# Substitutions in a minibinder against a Tyzzerella phage tail terminator

The target is a phage tail terminator family protein from Tyzzerella, or possibly one domain of it.

Target sequence: MIASIIKAITYTIKSEFEDIDVNSTDIDAGYNLPCFFIKIDSIKTEKMSTKIDTLYIVLEIIYVCENEKENQTECFRVSEILKNILLEKPIRVGEDISFQIYEDSLDIGDDYVSLTCDIEMNLIKDIEENLDYMEDIIIK

Starting binder: SKRYELDITGLPDEVRRRIVRVAEQNGFRISGDQFLEIIIDLANTYAKEVGESPPTEEQIEELKKSFHQLNN

Here is the predicted structure of the unmutated complex.
């Protein structure tokens, strides 16, 4: 699940930043600038009920500017794009699951952006394969 | 297509929010019977959390009556 969430976030970033690498923070060297990093700060699983687990993730999305003259203007621009593509609507994981990202904090430095994000996912345990699925429901 | 309707206005606000979030996040790739079991499970769990009695048999039957497949 965690790897799929990171992959979905990476694809979302690449939709607007196609030519910019998205790296994990465990890469020691060999990255190009500018680039993104995704860092997992914490993972917690709680039982919501007998049938539902809640997954809580705190992660950071970090953009590092190329060392250029207008880095702060670029960092403001990147921060606005990130908020628009990550925070405004749910992100899909495959066909069946989606999640919403919530902003915890935003730190804009001279040559970097760090967006700290919260994710809460409610996961149904022990889904049985059924030929008789619901396709839609109206909840009053 | 299998479309359903459910009335949860009689459940506590927090239980209703949990039901809606679970449905939105998981895409309804479960049977109607399994979804109803999840709703009852969430209601029972919430009652325990807040120190209230679980839903009565009458309340569960009323919920089940409101849950039905749409024909059009």
């Amino acid at each position: 699940m965690i790897a799929s969430i990171i992959k979905a976030i990476t694809y979302t970033i690449k939709s607007e930043f196609e030519d910019i690498d998205v790296n994990s923070t465990d890469i020691d060297a060999g990255y190009n600038l500018p680039c993104f990093f995704i860092k997992i700060d914490s993972i917690k699983t709680e039982k919501m009920s007998t049938k539902i687990d809640t997954l809580y993730i705190v992660l950071e999305i970090i953009y590092v500017c190329e060392n250029e003259k207008e880095n702060q203007t670029e960092c403001f621009r990147v921060s606005e794009i990130l908020k628009n593509i990550l925070l405004e609507k749910p992100i899909r994981v495959g066909e069946d699951i989606s999640f919403q990202i919530y902003e915890d904090s935003l730190d804009i430095g001279d040559d970097y952006v760090s967006l700290t994000c919260d994710i809460e996912m409610n996961l149904i345990k022990d889904i049985e394969e059924n030929l008789d699925y619901m396709e839609d429901i109206i909840i009053k | 297509s299998k479309r359903y309707e459910l009335d949860i206005t009689g459940l506590p606000d927090e239980v209703r929010r949990r039901i809606v979030r679970v449905a939105e996040q998981n895409g309804f790739r479960i049977s109607g019977d399994q979804f109803l079991e999840i709703i009852i499970d969430l209601a029972n769990t919430y009652a325990k959390e807040v120190g209230e009695s679980p839903p009565t048999e009458e309340q569960i039957e009323e919920l089940k009556k409101s849950f039905h497949q749409l024909n059009n």

All structures and binding effects described here come from computed predictions, and none is measured.

## The second helix and its neighbours

The first variant combines L6V and D41Y. In the binder's strand, L6 makes backbone hydrogen bonds with target I138 and K140. In its second helix, D41 hydrogen-bonds to the target loop of S49, T50 and K51. Where is this variant predicted to land relative to the running best, for now the starting binder?

Result: Far below it, with no reliable placement on the target. A bulky tyrosine may be unable to replace aspartate's compact hydrogen bonding, though L6V could also contribute.

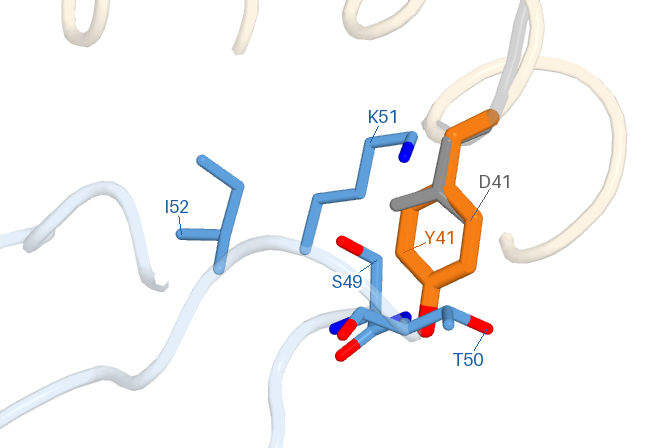
D41Y, laid onto the earlier design's pose near target S49, T50 and K51, with the old side chain gray, the new one orange and target residues blue. These views use one predicted model apiece and draw its polar contacts as dashes; the text goes by what most predictions agree on, which may be fewer bonds.

Next come F28W, F35L and D41W. Both binder phenylalanines, one in the central loop and one in the second helix, rest against target M134 and I137, while D41 holds the S49–K51 loop. Is this a neutral change for predicted binding?

Result: No, it is strongly detrimental, and the binding mode becomes uncertain. Reshaping a hydrophobic patch and removing the aspartate are both plausible causes.

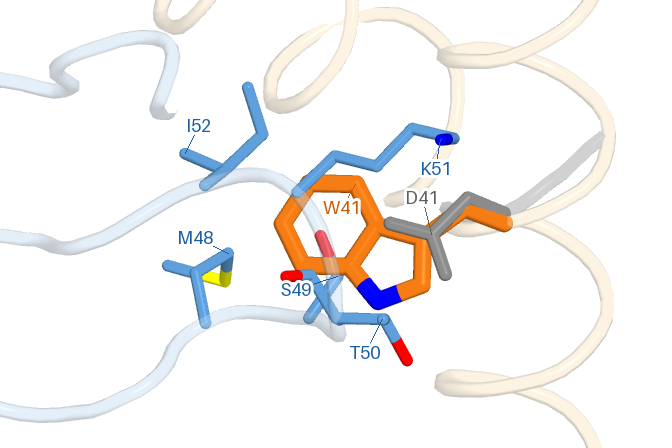
D41W, laid onto the earlier design's pose beside target residues M48 to I52.

Now take S1N, Q25S and D41Q. Binder S1 only grazes target E135. Q25, in the first helix, hydrogen-bonds to target S98, E120 and N122 and touches M121. D41 again gives up its carboxylate beside target S49–K51. Is this bad news for predicted binding?

Result: Yes, it suffers badly, and no dependable complex emerges. Serine may be too short to fill Q25's place, but D41 is the position shared by every variant so far.

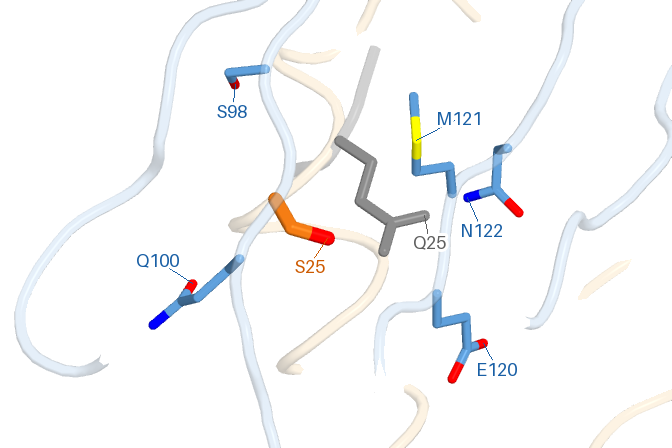
Q25S, with target S98, E120, M121 and N122.

## The strand and the loops

This variant carries K2Y, E5K and A23V. Binder K2 forms a salt bridge with target D132, and E5 forms one with target K140. A23, in the first helix, just brushes target I139. Should we expect a tighter or a looser binder than the running best?

Result: Looser, in the prediction, and without a trustworthy pose. Both salt bridges lose a charged partner, and E5K may set lysine against lysine, but the three effects cannot be separated.

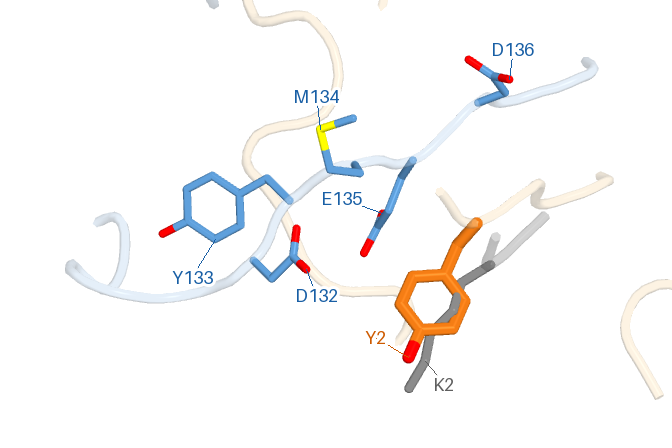
K2Y, with target residues D132 to D136.

R29H changes a residue in the binder's central loop that lies against target D96 and forms a salt bridge with it. Where does its predicted binding land relative to the running best?

Result: On par, so it is not kept. Histidine stays against D96 and hydrogen-bonds to the backbone of target E95 and D96, while a few contacts elsewhere lapse. The salt bridge appears replaceable.

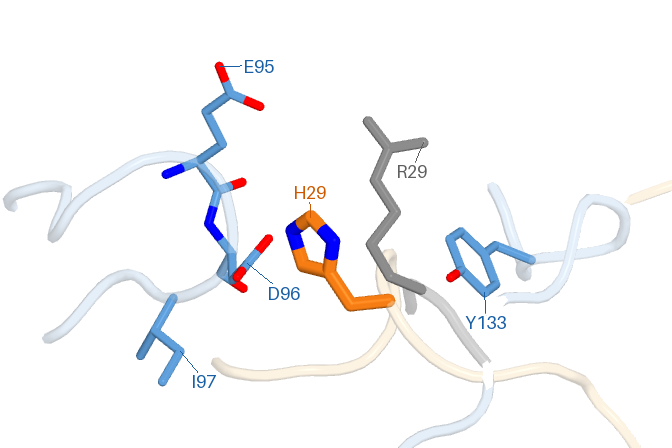
R29H, with target E95, D96 and I97.

D41A and L42Q alter neighbours in the binder's second helix. D41 bonds to the target's S49–K51 loop, and L42 leans on target M48. Is the pair expected to be neutral for binding?

Result: No, it is heavily detrimental, leaving no convincing pose. Alanine adds no bulk, so crowding at 41 is an unlikely explanation here. Lost hydrogen bonds fit better, perhaps compounded by a polar glutamine beside M48.

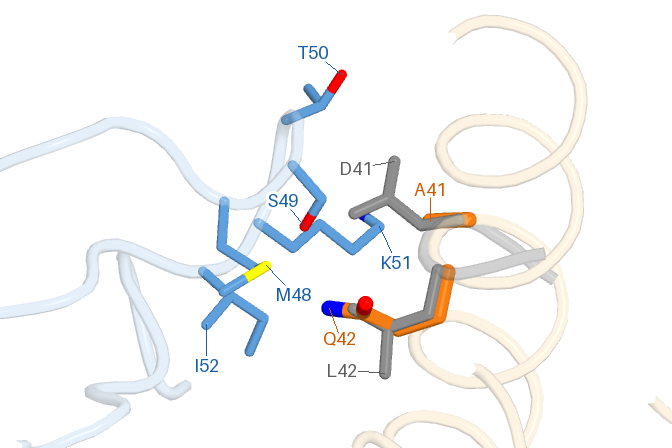
D41A and L42Q, laid onto the earlier design's pose beside target residues M48 to I52.

K2H removes the lysine that pairs with target D132, and D41Q replaces the aspartate at target S49–K51. Does this spell trouble for predicted binding?

Result: Yes, it falls sharply, and the binder cannot be placed with confidence. Glutamine can hydrogen-bond, but it is longer than aspartate and uncharged. The repeated losses suggest that this loop needs a short acid, although D41 is never changed alone.

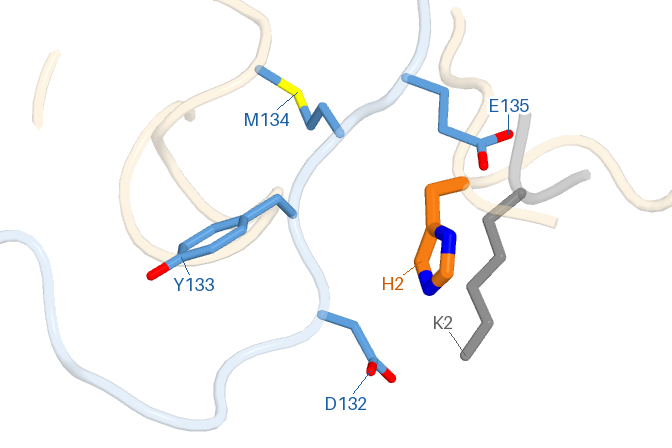
K2H, with target residues D132 to E135.

Consider G27L with T45S. G27, in the binder's central loop, makes a backbone hydrogen bond with target D96, and T45, in the second helix, touches target S49. Is the variant predicted to bind more tightly or more loosely?

Result: More tightly, and it becomes the running best. L27 lies against target M134, E135 and D136 in place of the D96 bond, while S45 still touches S49. Binder L6 also gains target I137, and binder R17 pairs with target E120. Leucine's added surface is the likelier cause, though neither substitution is tried alone.

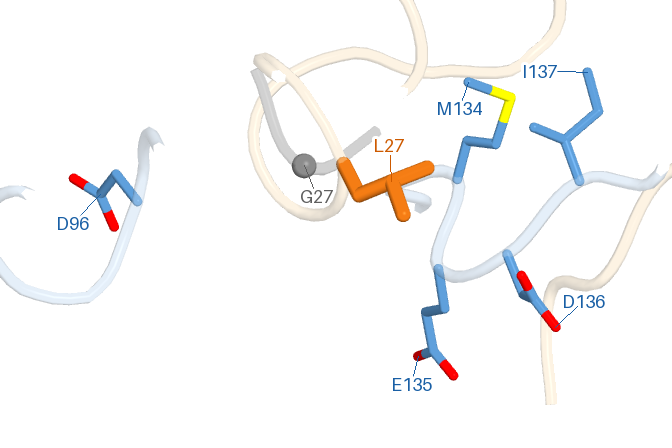
G27L, with target D96 and M134 to I137.

## Along the target's C-terminal strand

R3Q takes the charge off a binder strand residue that forms a salt bridge with target D136. Where does the prediction put it relative to the running best?

Result: Level with it, and R3 stays. Glutamine remains against D136 and hydrogen-bonds to it, apparently an adequate substitute for the charge pair.

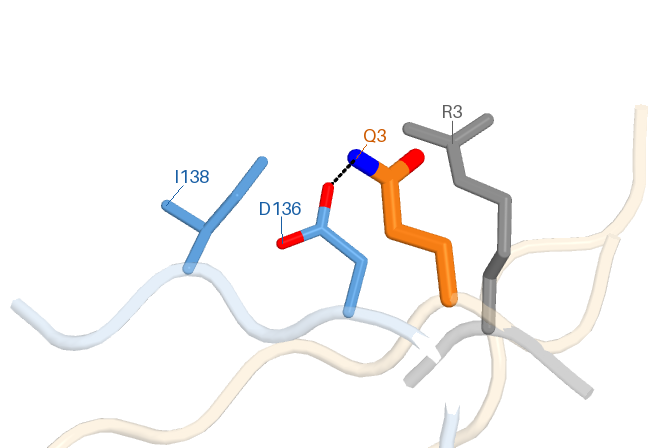
R3Q, with target D136 and I138.

T9S removes a methyl group just beyond the binder's strand, where threonine scarcely reaches target K140. Is it neutral as far as predicted binding goes?

Result: Yes, and it is not adopted. Serine makes the same glancing contact, so the methyl probably contributes little.

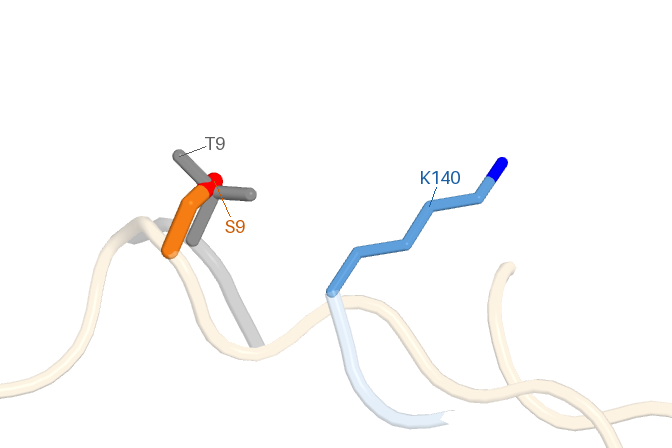
T9S, with target K140.

Now pair L6R with S31E. Binder L6 rests on target I137 and makes backbone bonds with I138 and K140. S31, in the binder's central loop, skims target N130 and D132 to M134. Is this bad news for predicted binding?

Result: Yes, very bad, with no credible pose. Arginine would bring charge to a hydrophobic contact, and glutamate could repel target D132. Either might account for the loss.

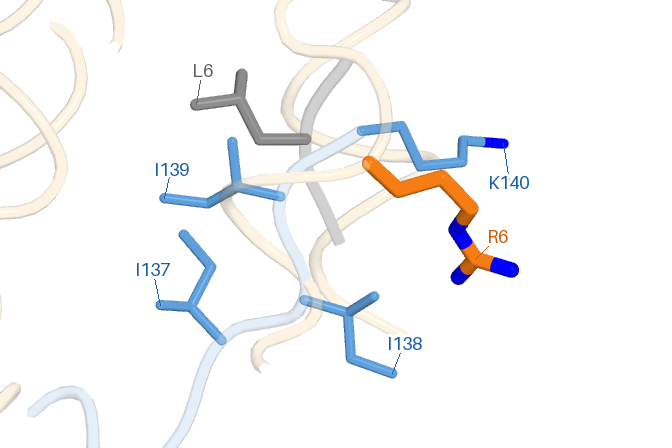
L6R, laid onto the earlier design's pose beside target residues I137 to K140.

R3K keeps the positive charge at the binder position that pairs with target D136. Is the predicted binding tighter or looser?

Result: Neither; it matches the running best, which stands. Lysine touches D136 without forming the salt bridge. Together with R3Q, this suggests that the bridge is dispensable.

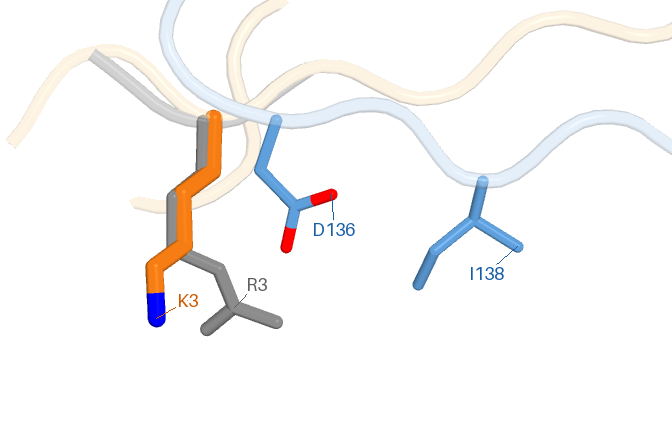
R3K, with target D136 and I138.

E5Y and R29I remove binder charges that face the target. E5 pairs with target K140, and R29 lies against target D96 and I97. Where is this variant expected to land?

Result: On par with the running best, and neither substitution is kept. Y5 covers target I138 and K140, and I29 meets target R92 and D96. The new packing may offset the lost salt bridge and a like-charge approach between binder E49 and target E46.

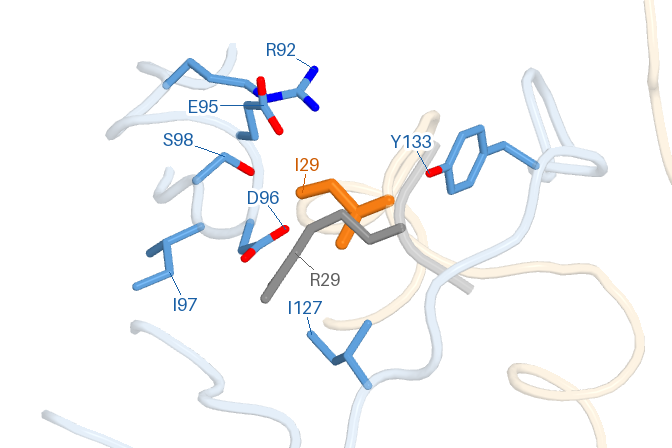
R29I, with target R92, E95, D96 and I97.

## The helices and the sites around them

Q25L replaces a glutamine in the binder's first helix that hydrogen-bonds to target N122 and the backbone of E120. Is that a neutral change in the prediction?

Result: Yes, so Q25 remains. Leucine settles against E120, and binder N26 picks up a hydrogen bond to N122. Glutamine's bonds seem replaceable, at least with a similarly sized side chain and a neighbour that can compensate.

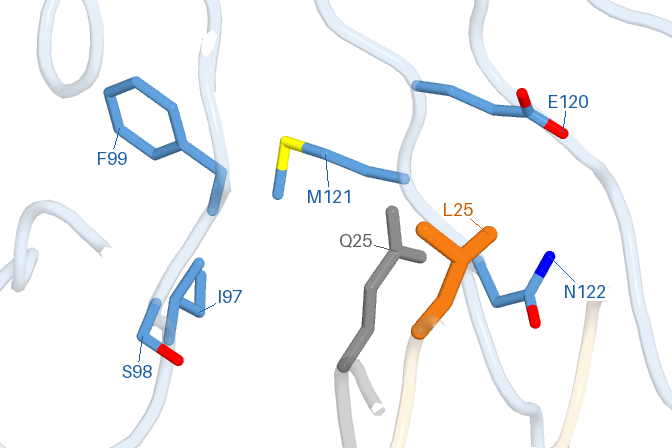
Q25L, with target S98, E120, M121 and N122.

N26Q and F28H both sit in the binder's central loop. N26 hydrogen-bonds to the backbone of target N122 and touches I124. F28 now makes a backbone bond with target M134 and lies against E135. Does predicted binding suffer?

Result: No, it rises, and both substitutions enter the running best. Q26 keeps asparagine's contacts, while H28 bonds to the M134 backbone and touches target D96 and E135. Binder Q25 regains its backbone bond with target S98, and L27 reaches target I137. A polar ring may suit these acidic neighbours better than phenylalanine, but the credit belongs to the pair.

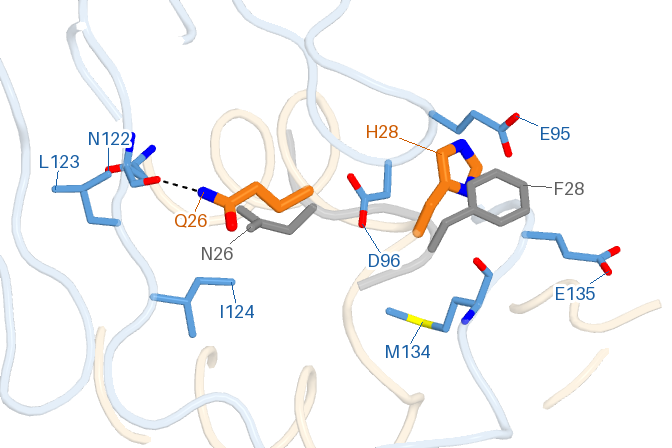
F28H and N26Q, with target D96, N122, I124, M134 and E135.

The next variant combines K2R, Y4V and R29Y. Binder K2 and R29 form salt bridges with target D132 and D96, respectively. Y4, in the binder's strand, covers target M134 and I137. Is it predicted to be a tighter or a looser binder?

Result: Much looser. R2 pairs with target D132 and E135, and Y29 hydrogen-bonds to target R92. V4 keeps its backbone bonds but loses I137, and binder E5 and V20 lose target K140 and I139, respectively. Since position 29 has tolerated other residues, the missing ring at 4 is the leading suspect, though an unconfirmed one.

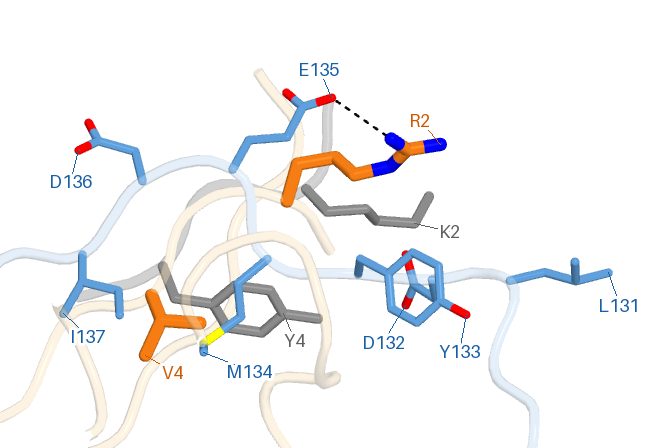
K2R and Y4V, with target D132, M134, E135 and I137.

L42Y enlarges a residue in the binder's second helix that now only brushes target M48, S49 and I52. Where does its predicted binding land?

Result: Above the running best, which it replaces. Tyrosine makes fuller contact with the same residues, probably filling space that leucine leaves open. Binder R18 also gains hydrogen bonds to target T54 and Y56, and R17 recovers its salt bridge with target E120. With only one substitution, the gain can be assigned to L42Y.

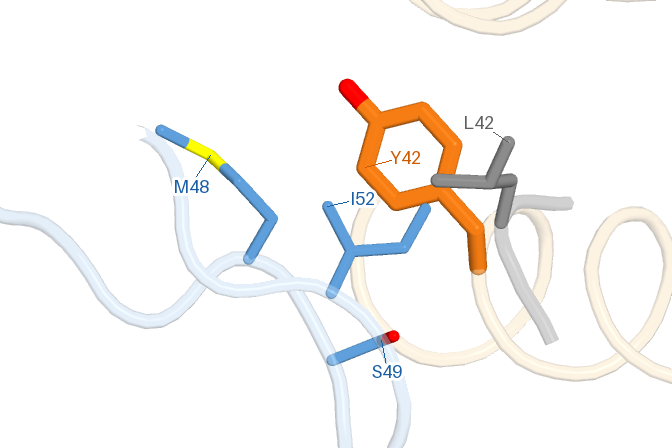
L42Y, with target M48, S49 and I52.

Now take K2Y, R21M and V22I. Binder K2 pairs with target D132. In the first helix, R21 pairs with target E120 and hydrogen-bonds to target Y102, while V22 touches target N122 and I124. Is this set neutral for predicted binding?

Result: No, it is beneficial, and all three are carried forward. Y2 hydrogen-bonds to D132, M21 lies against E120, and I22 extends to target I52. Better hydrophobic filling may outweigh the lost salt bridges. K2Y also appears in an earlier, weaker variant, so its own contribution is unresolved.

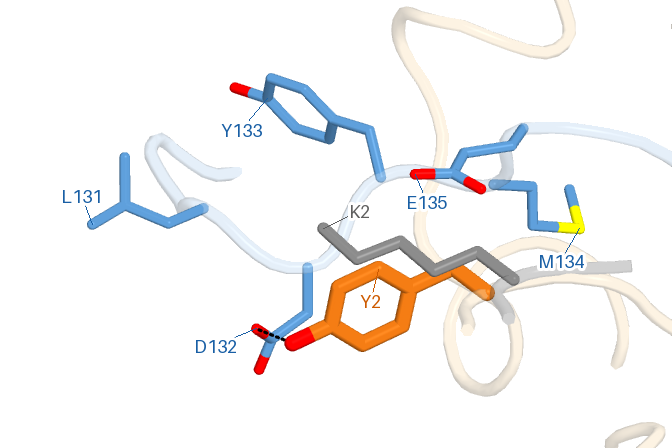
K2Y, with target residues L131 to E135.

L27K comes with Q34F. Binder L27 rests on target M134, D136 and I137, whereas Q34, in the second helix, only skims target I124 to E128. Is this bad news for predicted binding?

Result: No, it is neutral news, and the running best stands. K27 forms a salt bridge with D136 and a backbone bond with M134. F34 meets target K51, I124, D126 and I127. These gains may merely balance the loss of leucine's packing.

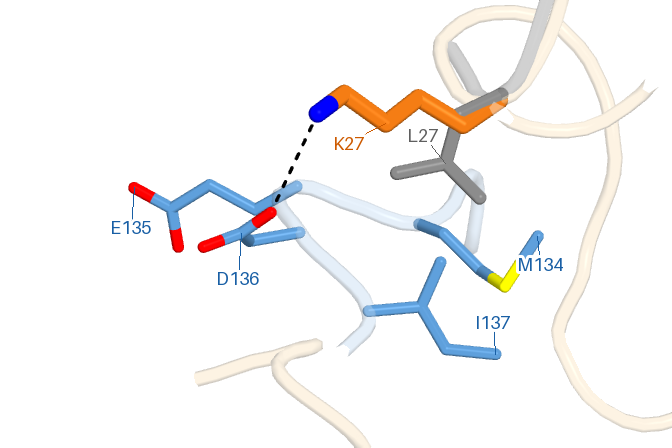
L27K, with target residues M134 to I137.

## What the target wants

The best design carries K2Y, R21M, V22I, N26Q, G27L, F28H, L42Y and T45S. It is predicted to bind far better than the start, with a confidently modelled interface.

Best binder: SYRYELDITGLPDEVRRRIVMIAEQQLHRISGDQFLEIIIDYANSYAKEVGESPPTEEQIEELKKSFHQLNN

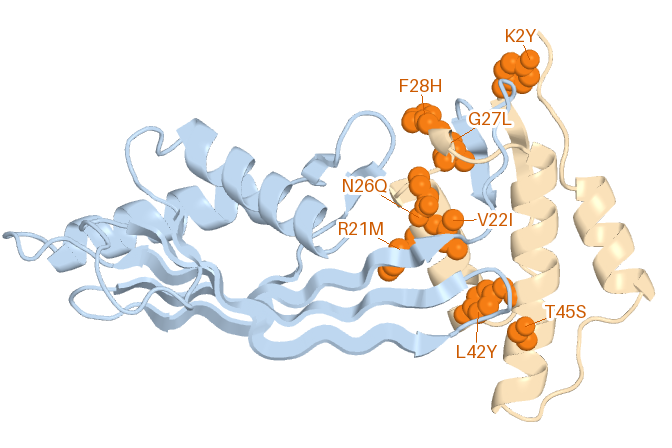
The whole final complex, with the target pale blue, the binder pale orange and side chains that differ from the start as orange spheres.

The predictions favor a binder strand that pairs, backbone to backbone, with the target's E135–K140 segment. Binder Y4, L6, L27, I30 and F35 supply hydrophobic cover around target M134 and I137, while I8 and V20 cover target I139.

At the target's M48–I52 stretch, they favor a short acid at binder position 41 and an aromatic ring at 42, with binder I22 and I38 against target I52 and I124. Around target E120 and N122, the favored design uses binder R17 and R18 for salt bridges and Q25 and Q26 for hydrogen bonds, although leucine also serves at 25. Nearby, binder H28 offers a polar ring to the target's M134 backbone.

Binder positions 3, 9 and 29 tolerate several side chains, and individual salt bridges often appear replaceable. The predictions argue against replacing D41, shrinking Y4, or adding charge at 6 and 31, with the caution that each warning rests on variants carrying more than one substitution.